Side-chain replacements in a minibinder against a Proteus Hpt domain

Target, an Hpt domain-containing protein from Proteus (possibly one domain of it): RDFKELFINTVPIDVEKLHLEATNKDFHSLAQTAHRLKGVFAMLDLEYLRENCEYLEDDIKNHNELEIKERINQLDKWIRQLL

Starting binder, 94 residues: MKVSKKQLKKIDKVALEVFKEVAKLLGRKFKLIKREVEQKGDWVPVFYLFEDEDGWKVIIEVGQEKGDPATVLVAIIDPKGNSKVFAENVPLNN

The site lay mainly on the target's helices. It combined a hydrophobic surface (F3, L6, F7, G39, V40, A42, M43) with polar and charged residues, including K4, N9, T10, Q32, H35, R36 and K38, and the loop residues R1 and D45. The starting binder met it with five strands and a loop. All structures and binding changes here are a computational model's predictions, not observations. Each trial made one replacement in the parent, meaning the best design up to that point.

Trial 1. As a result of P69->S, predicted affinity fell sharply. In the parent, this loop proline of the binder rested against target H35. The variant could not be placed on the target with confidence, so its contacts were unknown. Proline restricts the backbone and offers a nonpolar ring, and serine may have cost the loop both its shape and its fit against the histidine.

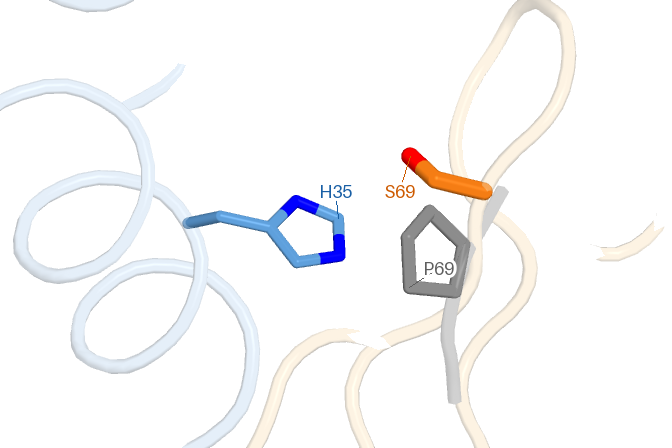
P69->S beside target H35, with the old side chain in gray, the new one in orange and target residues in blue. Dashes in these pictures mark polar contacts in a single prediction; the description keeps to bonds found in a majority of the models.

Trial 2. W43->V was a large regression from the parent in modelled binding. The binder's tryptophan, on strand 2, had covered target G39, A42 and M43, and no reliable bound arrangement emerged with valine. Glycine and alanine leave a helix surface open to a broad ring, and valine was probably too short to cover it.

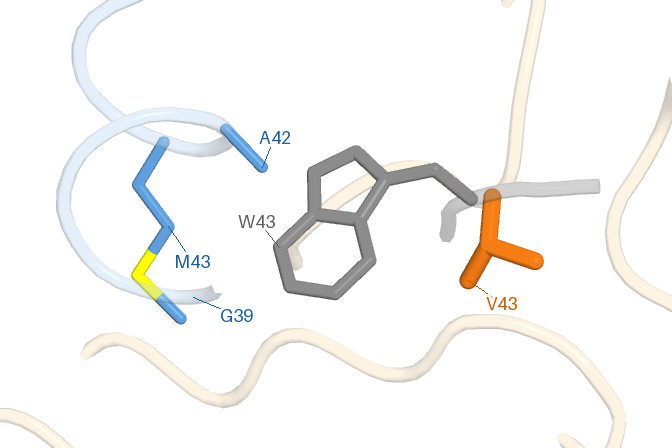
W43->V with target G39, A42 and M43, the variant laid onto the earlier design's pose.

Trial 3. Predicted binding by the V62->F variant trailed far behind that of the parent. Binder V62, on strand 3, had only grazed target M43, and the variant's placement was uncertain. So small a contact did not explain the loss, though the larger ring may have crowded the interface or the binder's own fold.

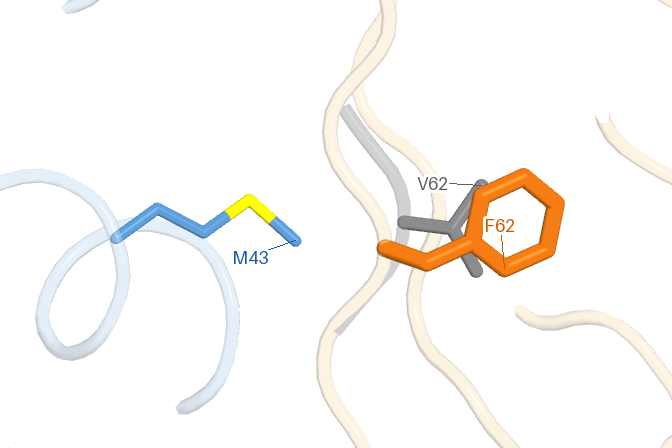
V62->F near target M43.

Trial 4. N89->T made the binder inferior to the parent in computed affinity. On strand 5, the asparagine had hydrogen-bonded to target Q32, including its backbone, and to H35, while lying against H35 and R36. Threonine kept only glancing contact with these residues, and the salt bridge from binder D68 to target K38 also disappeared. The shorter, branched side chain apparently could not match the amide's reach or bonding pattern.

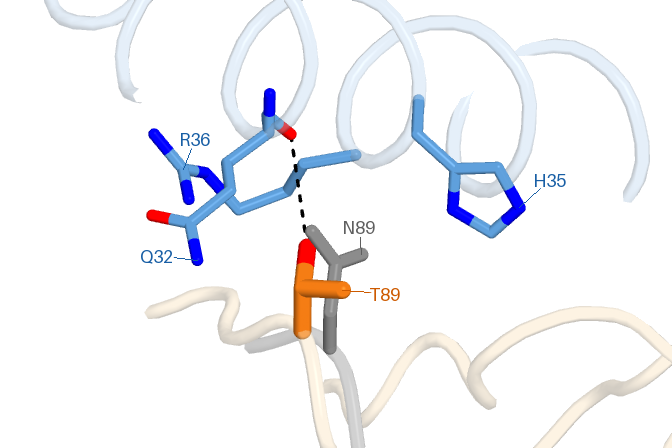
N89->T with target Q32, H35 and R36.

Trial 5. The A75->Y variant showed a large predicted loss of affinity. Binder A75, on strand 4, had sat against target F7, and the tyrosine variant had no dependable position on the target. A methyl group lets a strand lie close to an aromatic residue, and tyrosine was likely too bulky for that gap.

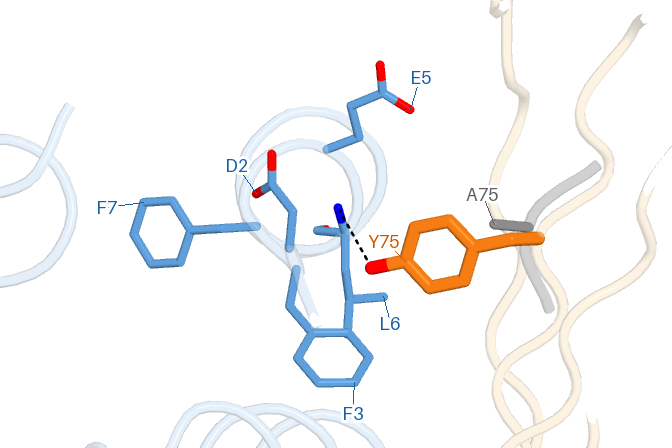
A75->Y with target D2, F3, E5, L6 and F7.

Trial 6. With P45->F, predicted affinity increased. The binder's proline, on strand 2, had made no consistent contact, whereas phenylalanine lay against target A42 and M43. Binder W43 gave up target M43 but gained K38 and R50, and binder D68 met target H35, although binder N89 lost its hydrogen bond to that histidine. The new ring plausibly extended the hydrophobic cover, and removing a proline may also have suited the strand. This variant became the parent.

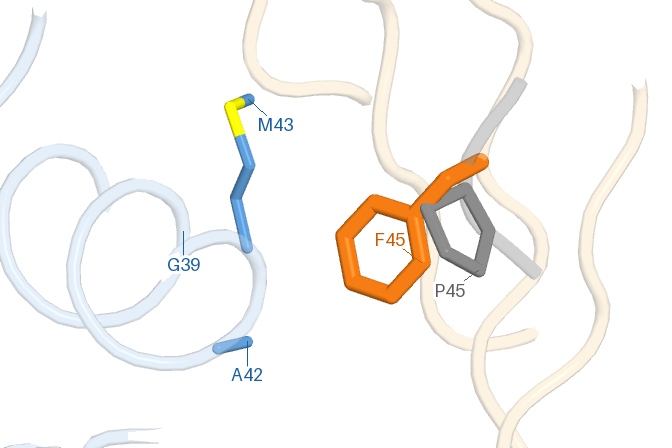
P45->F with target G39, A42 and M43.

Trial 7. I77->E was an improvement on the parent in modelled binding. The isoleucine on strand 4 had contacted target F3 and L6, while glutamate formed a salt bridge with target R1. Binder L49 now reached target F3 and binder A75 reached target L6, though binder A87 lost target R36. The binder thus seemed to gain a charge pair while other side chains covered the hydrophobic residues. E77 was carried forward with F45.

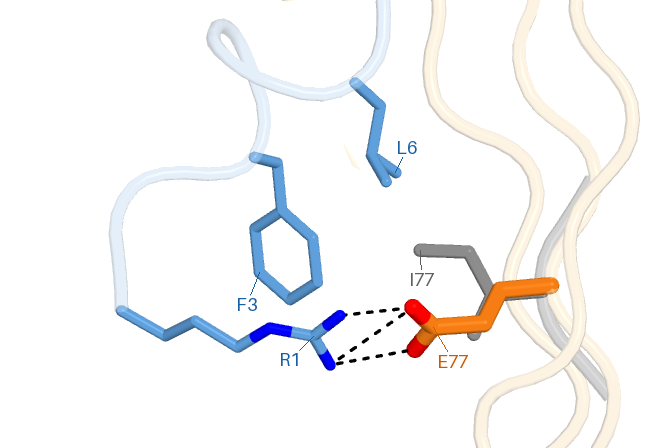
I77->E with target R1, F3 and L6.

Trial 8. Computed binding by the K40->L variant fell below that of the parent. The lysine on strand 1 had formed a salt bridge with target D45, which leucine only brushed. Binder A75 also lost contact with target F7. Binder A87 regained target R36, and binder E65 was no longer close to the like-charged target E54, but these shifts evidently did not compensate for the losses. The aspartate appeared to favor a positive partner.

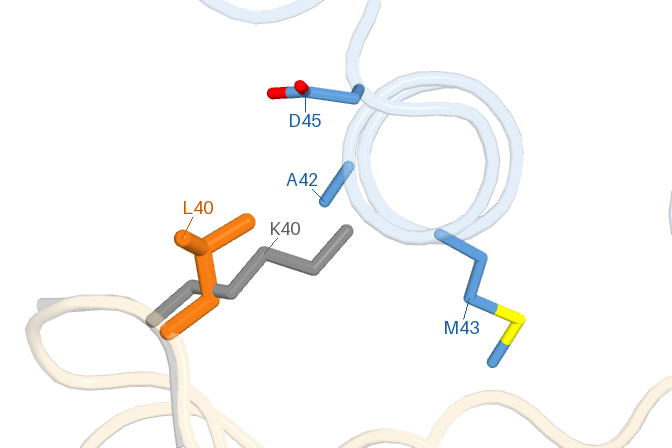
K40->L with target A42, M43 and D45.

Trial 9. In terms of predicted binding, W43->S left the binder inferior to the parent. The tryptophan by now spanned target K38, G39, A42 and R50, and serine held none of them steadily. Binder D68 lost target H35, while binder N89 recovered its hydrogen bond there. Valine and serine had both fallen short, which suggested a need for a large side chain. They were tested in different parents, so the sizes of their losses were not directly comparable.

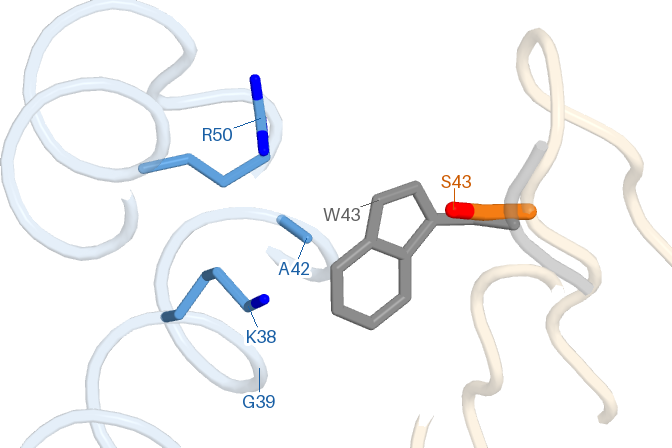
W43->S with target K38, G39, A42 and R50.

Trial 10. The E77->D variant gave a predicted loss of affinity. Aspartate at this binder position kept the salt bridge with target R1, so the contacts did not explain the result. Being one methylene shorter, it may have paired with poorer geometry or suited the strand less well.

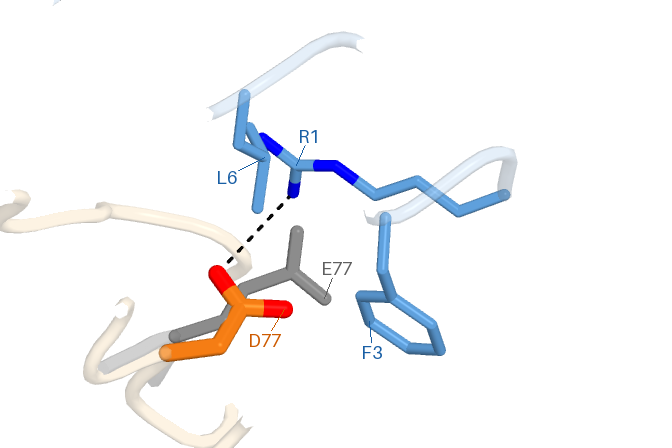
E77->D with target R1, F3 and L6.

Trial 11. After E38->I, predicted affinity held about level. The binder's glutamate, on strand 1, had formed a salt bridge with target K4, which isoleucine scarcely reached. That pair seemed dispensable, perhaps because it was exposed to solvent or because binder E61 also paired with the lysine. The parent kept E38.

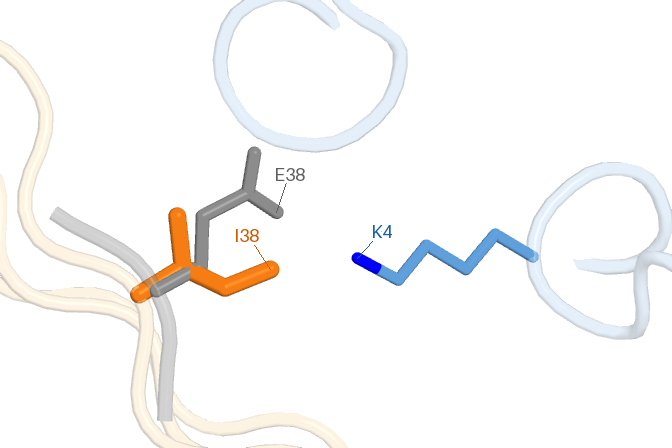
E38->I beside target K4.

Trial 12. K57->M brought little change from the parent in modelled binding. Both side chains, on strand 3, lay against target F3, although binder S83 lost contact with target L6 in the variant. The position probably contributed through its long nonpolar stem, which methionine also supplied. The replacement was not carried forward.

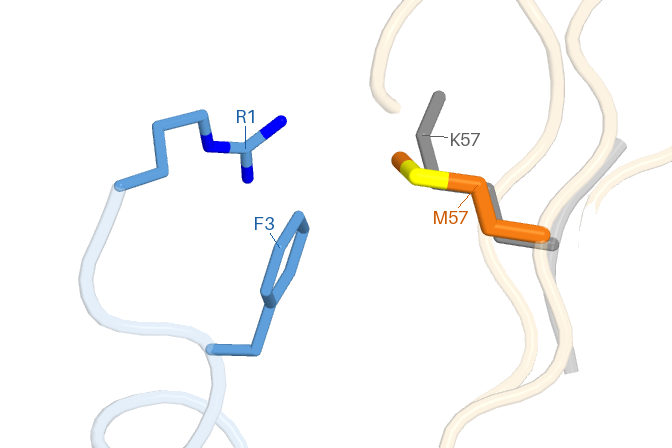
K57->M with target R1 and F3.

Trial 13. Predicted binding by the E77->S variant trailed that of the parent. Serine lost the salt bridge with target R1 and made no lasting contact of its own. Binder L49 also left target F3, while binder T71 and A87 picked up target R36. Glutamate had now outperformed isoleucine, aspartate and serine, suggesting that the position needed negative charge and length together.

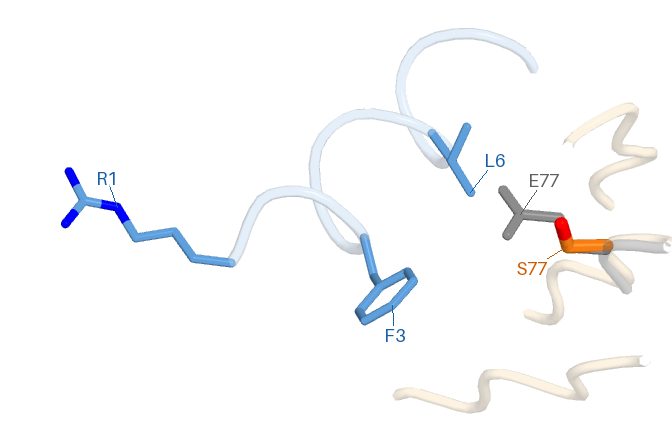
E77->S with target R1, F3 and L6.

Trial 14. V85->S made the binder superior to the parent in computed affinity. The valine on strand 5 had rested against target L6, N9 and T10. Serine exchanged those contacts for a hydrogen bond to the backbone of target L6. A small hydroxyl group presumably fitted this partly polar edge better than a branched hydrocarbon. The new parent carried F45, E77 and S85.

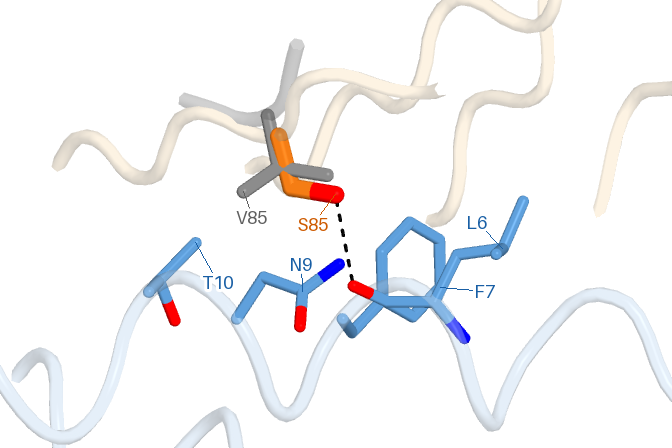
V85->S with target L6, F7, N9 and T10.

Trial 15. The F47->L variant lost predicted affinity. The phenylalanine on strand 2 had lain against target F3 and K4, but leucine made no stable contact. Binder I59 also lost target F7, and binder S83 lost target L6. Hydrophobicity alone seemed insufficient, and the ring's reach may have helped seat its neighbors.

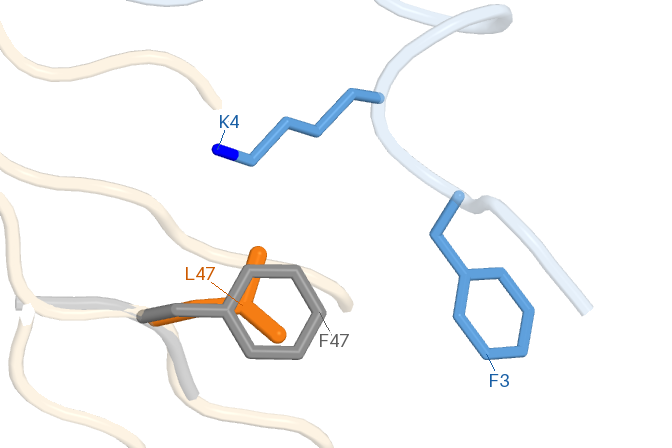
F47->L with target F3 and K4.

Trial 16. Following E61->S, predicted affinity stayed about the same. The glutamate on strand 3 had contacted target K4, F7 and M43, forming a salt bridge with K4, and serine retained only F7. Binder K40 gained a hydrogen bond to the backbone of target M43, and binder N89 gained one to target H35, while binder W43, F47 and D68 each lost some contact. These shifts may have balanced out. The parent kept E61.

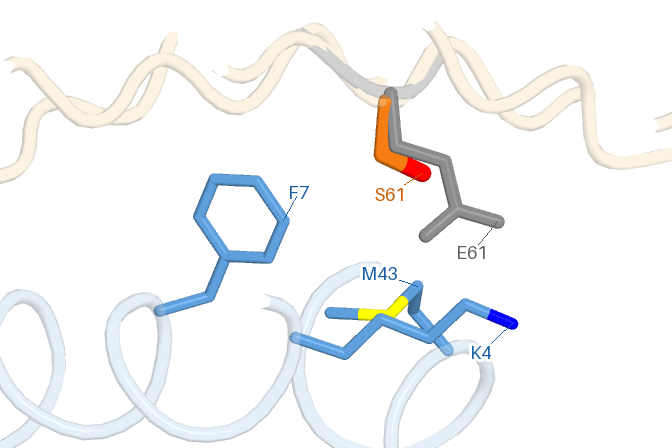
E61->S with target K4, F7 and M43.

Trial 17. N89->D was a large regression from the parent in modelled binding. Aspartate still lay against target H35 and R36 and hydrogen-bonded to H35, but the bonds to target Q32 were gone. Binder P69 lost its backbone hydrogen bond to target H35, binder D68 left that histidine, and binder F47 left target K4, although binder T71 and A87 gained target R36. Asparagine's amide can donate a hydrogen bond to a backbone carbonyl, which a carboxylate cannot. Threonine had also lost the Q32 bonds, pointing to them as an anchor.

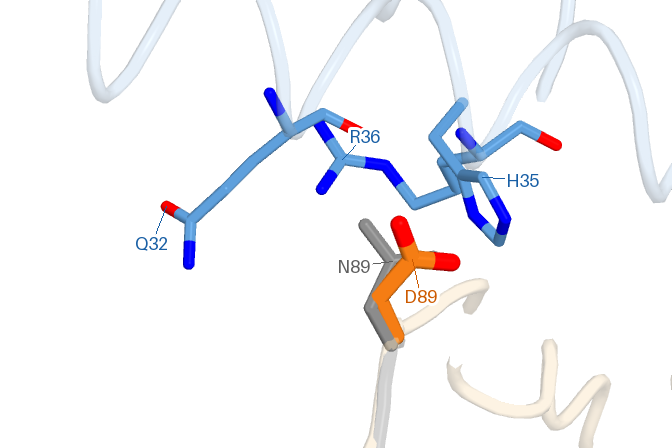
N89->D with target Q32, H35 and R36.

The best design was the variant from trial 14, carrying P45->F, I77->E and V85->S. It was predicted to bind far better than the start, with a confidently modelled interface.

Final binder: MKVSKKQLKKIDKVALEVFKEVAKLLGRKFKLIKREVEQKGDWVFVFYLFEDEDGWKVIIEVGQEKGDPATVLVAIEDPKGNSKSFAENVPLNN

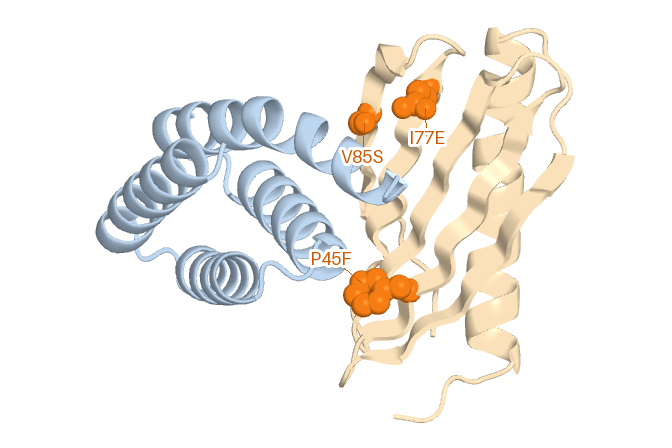
The final complex, with the target in pale blue, the binder in pale orange and side chains that differ from the start as orange spheres.

Against this target, the predictions favored aromatic side chains on strand 2 of the binder: W43 over target K38, G39, A42 and R50, F45 on target A42 and M43, and F47 on target F3 and K4. Around these they favored specific polar partners, with binder N89 bonding to target Q32, S85 to the backbone of target L6, E77 pairing with target R1 and K40 with target D45. They also favored keeping the binder's loop proline P69 against target H35. Binder positions 38, 57 and 61 each tolerated the one replacement tried, so neither salt bridge to target K4 appeared essential by itself. The predictions disfavored large rings at binder positions 62 and 75, smaller side chains at 43, 47 and 77, loss of the positive charge at 40, and loss of the amide at 89.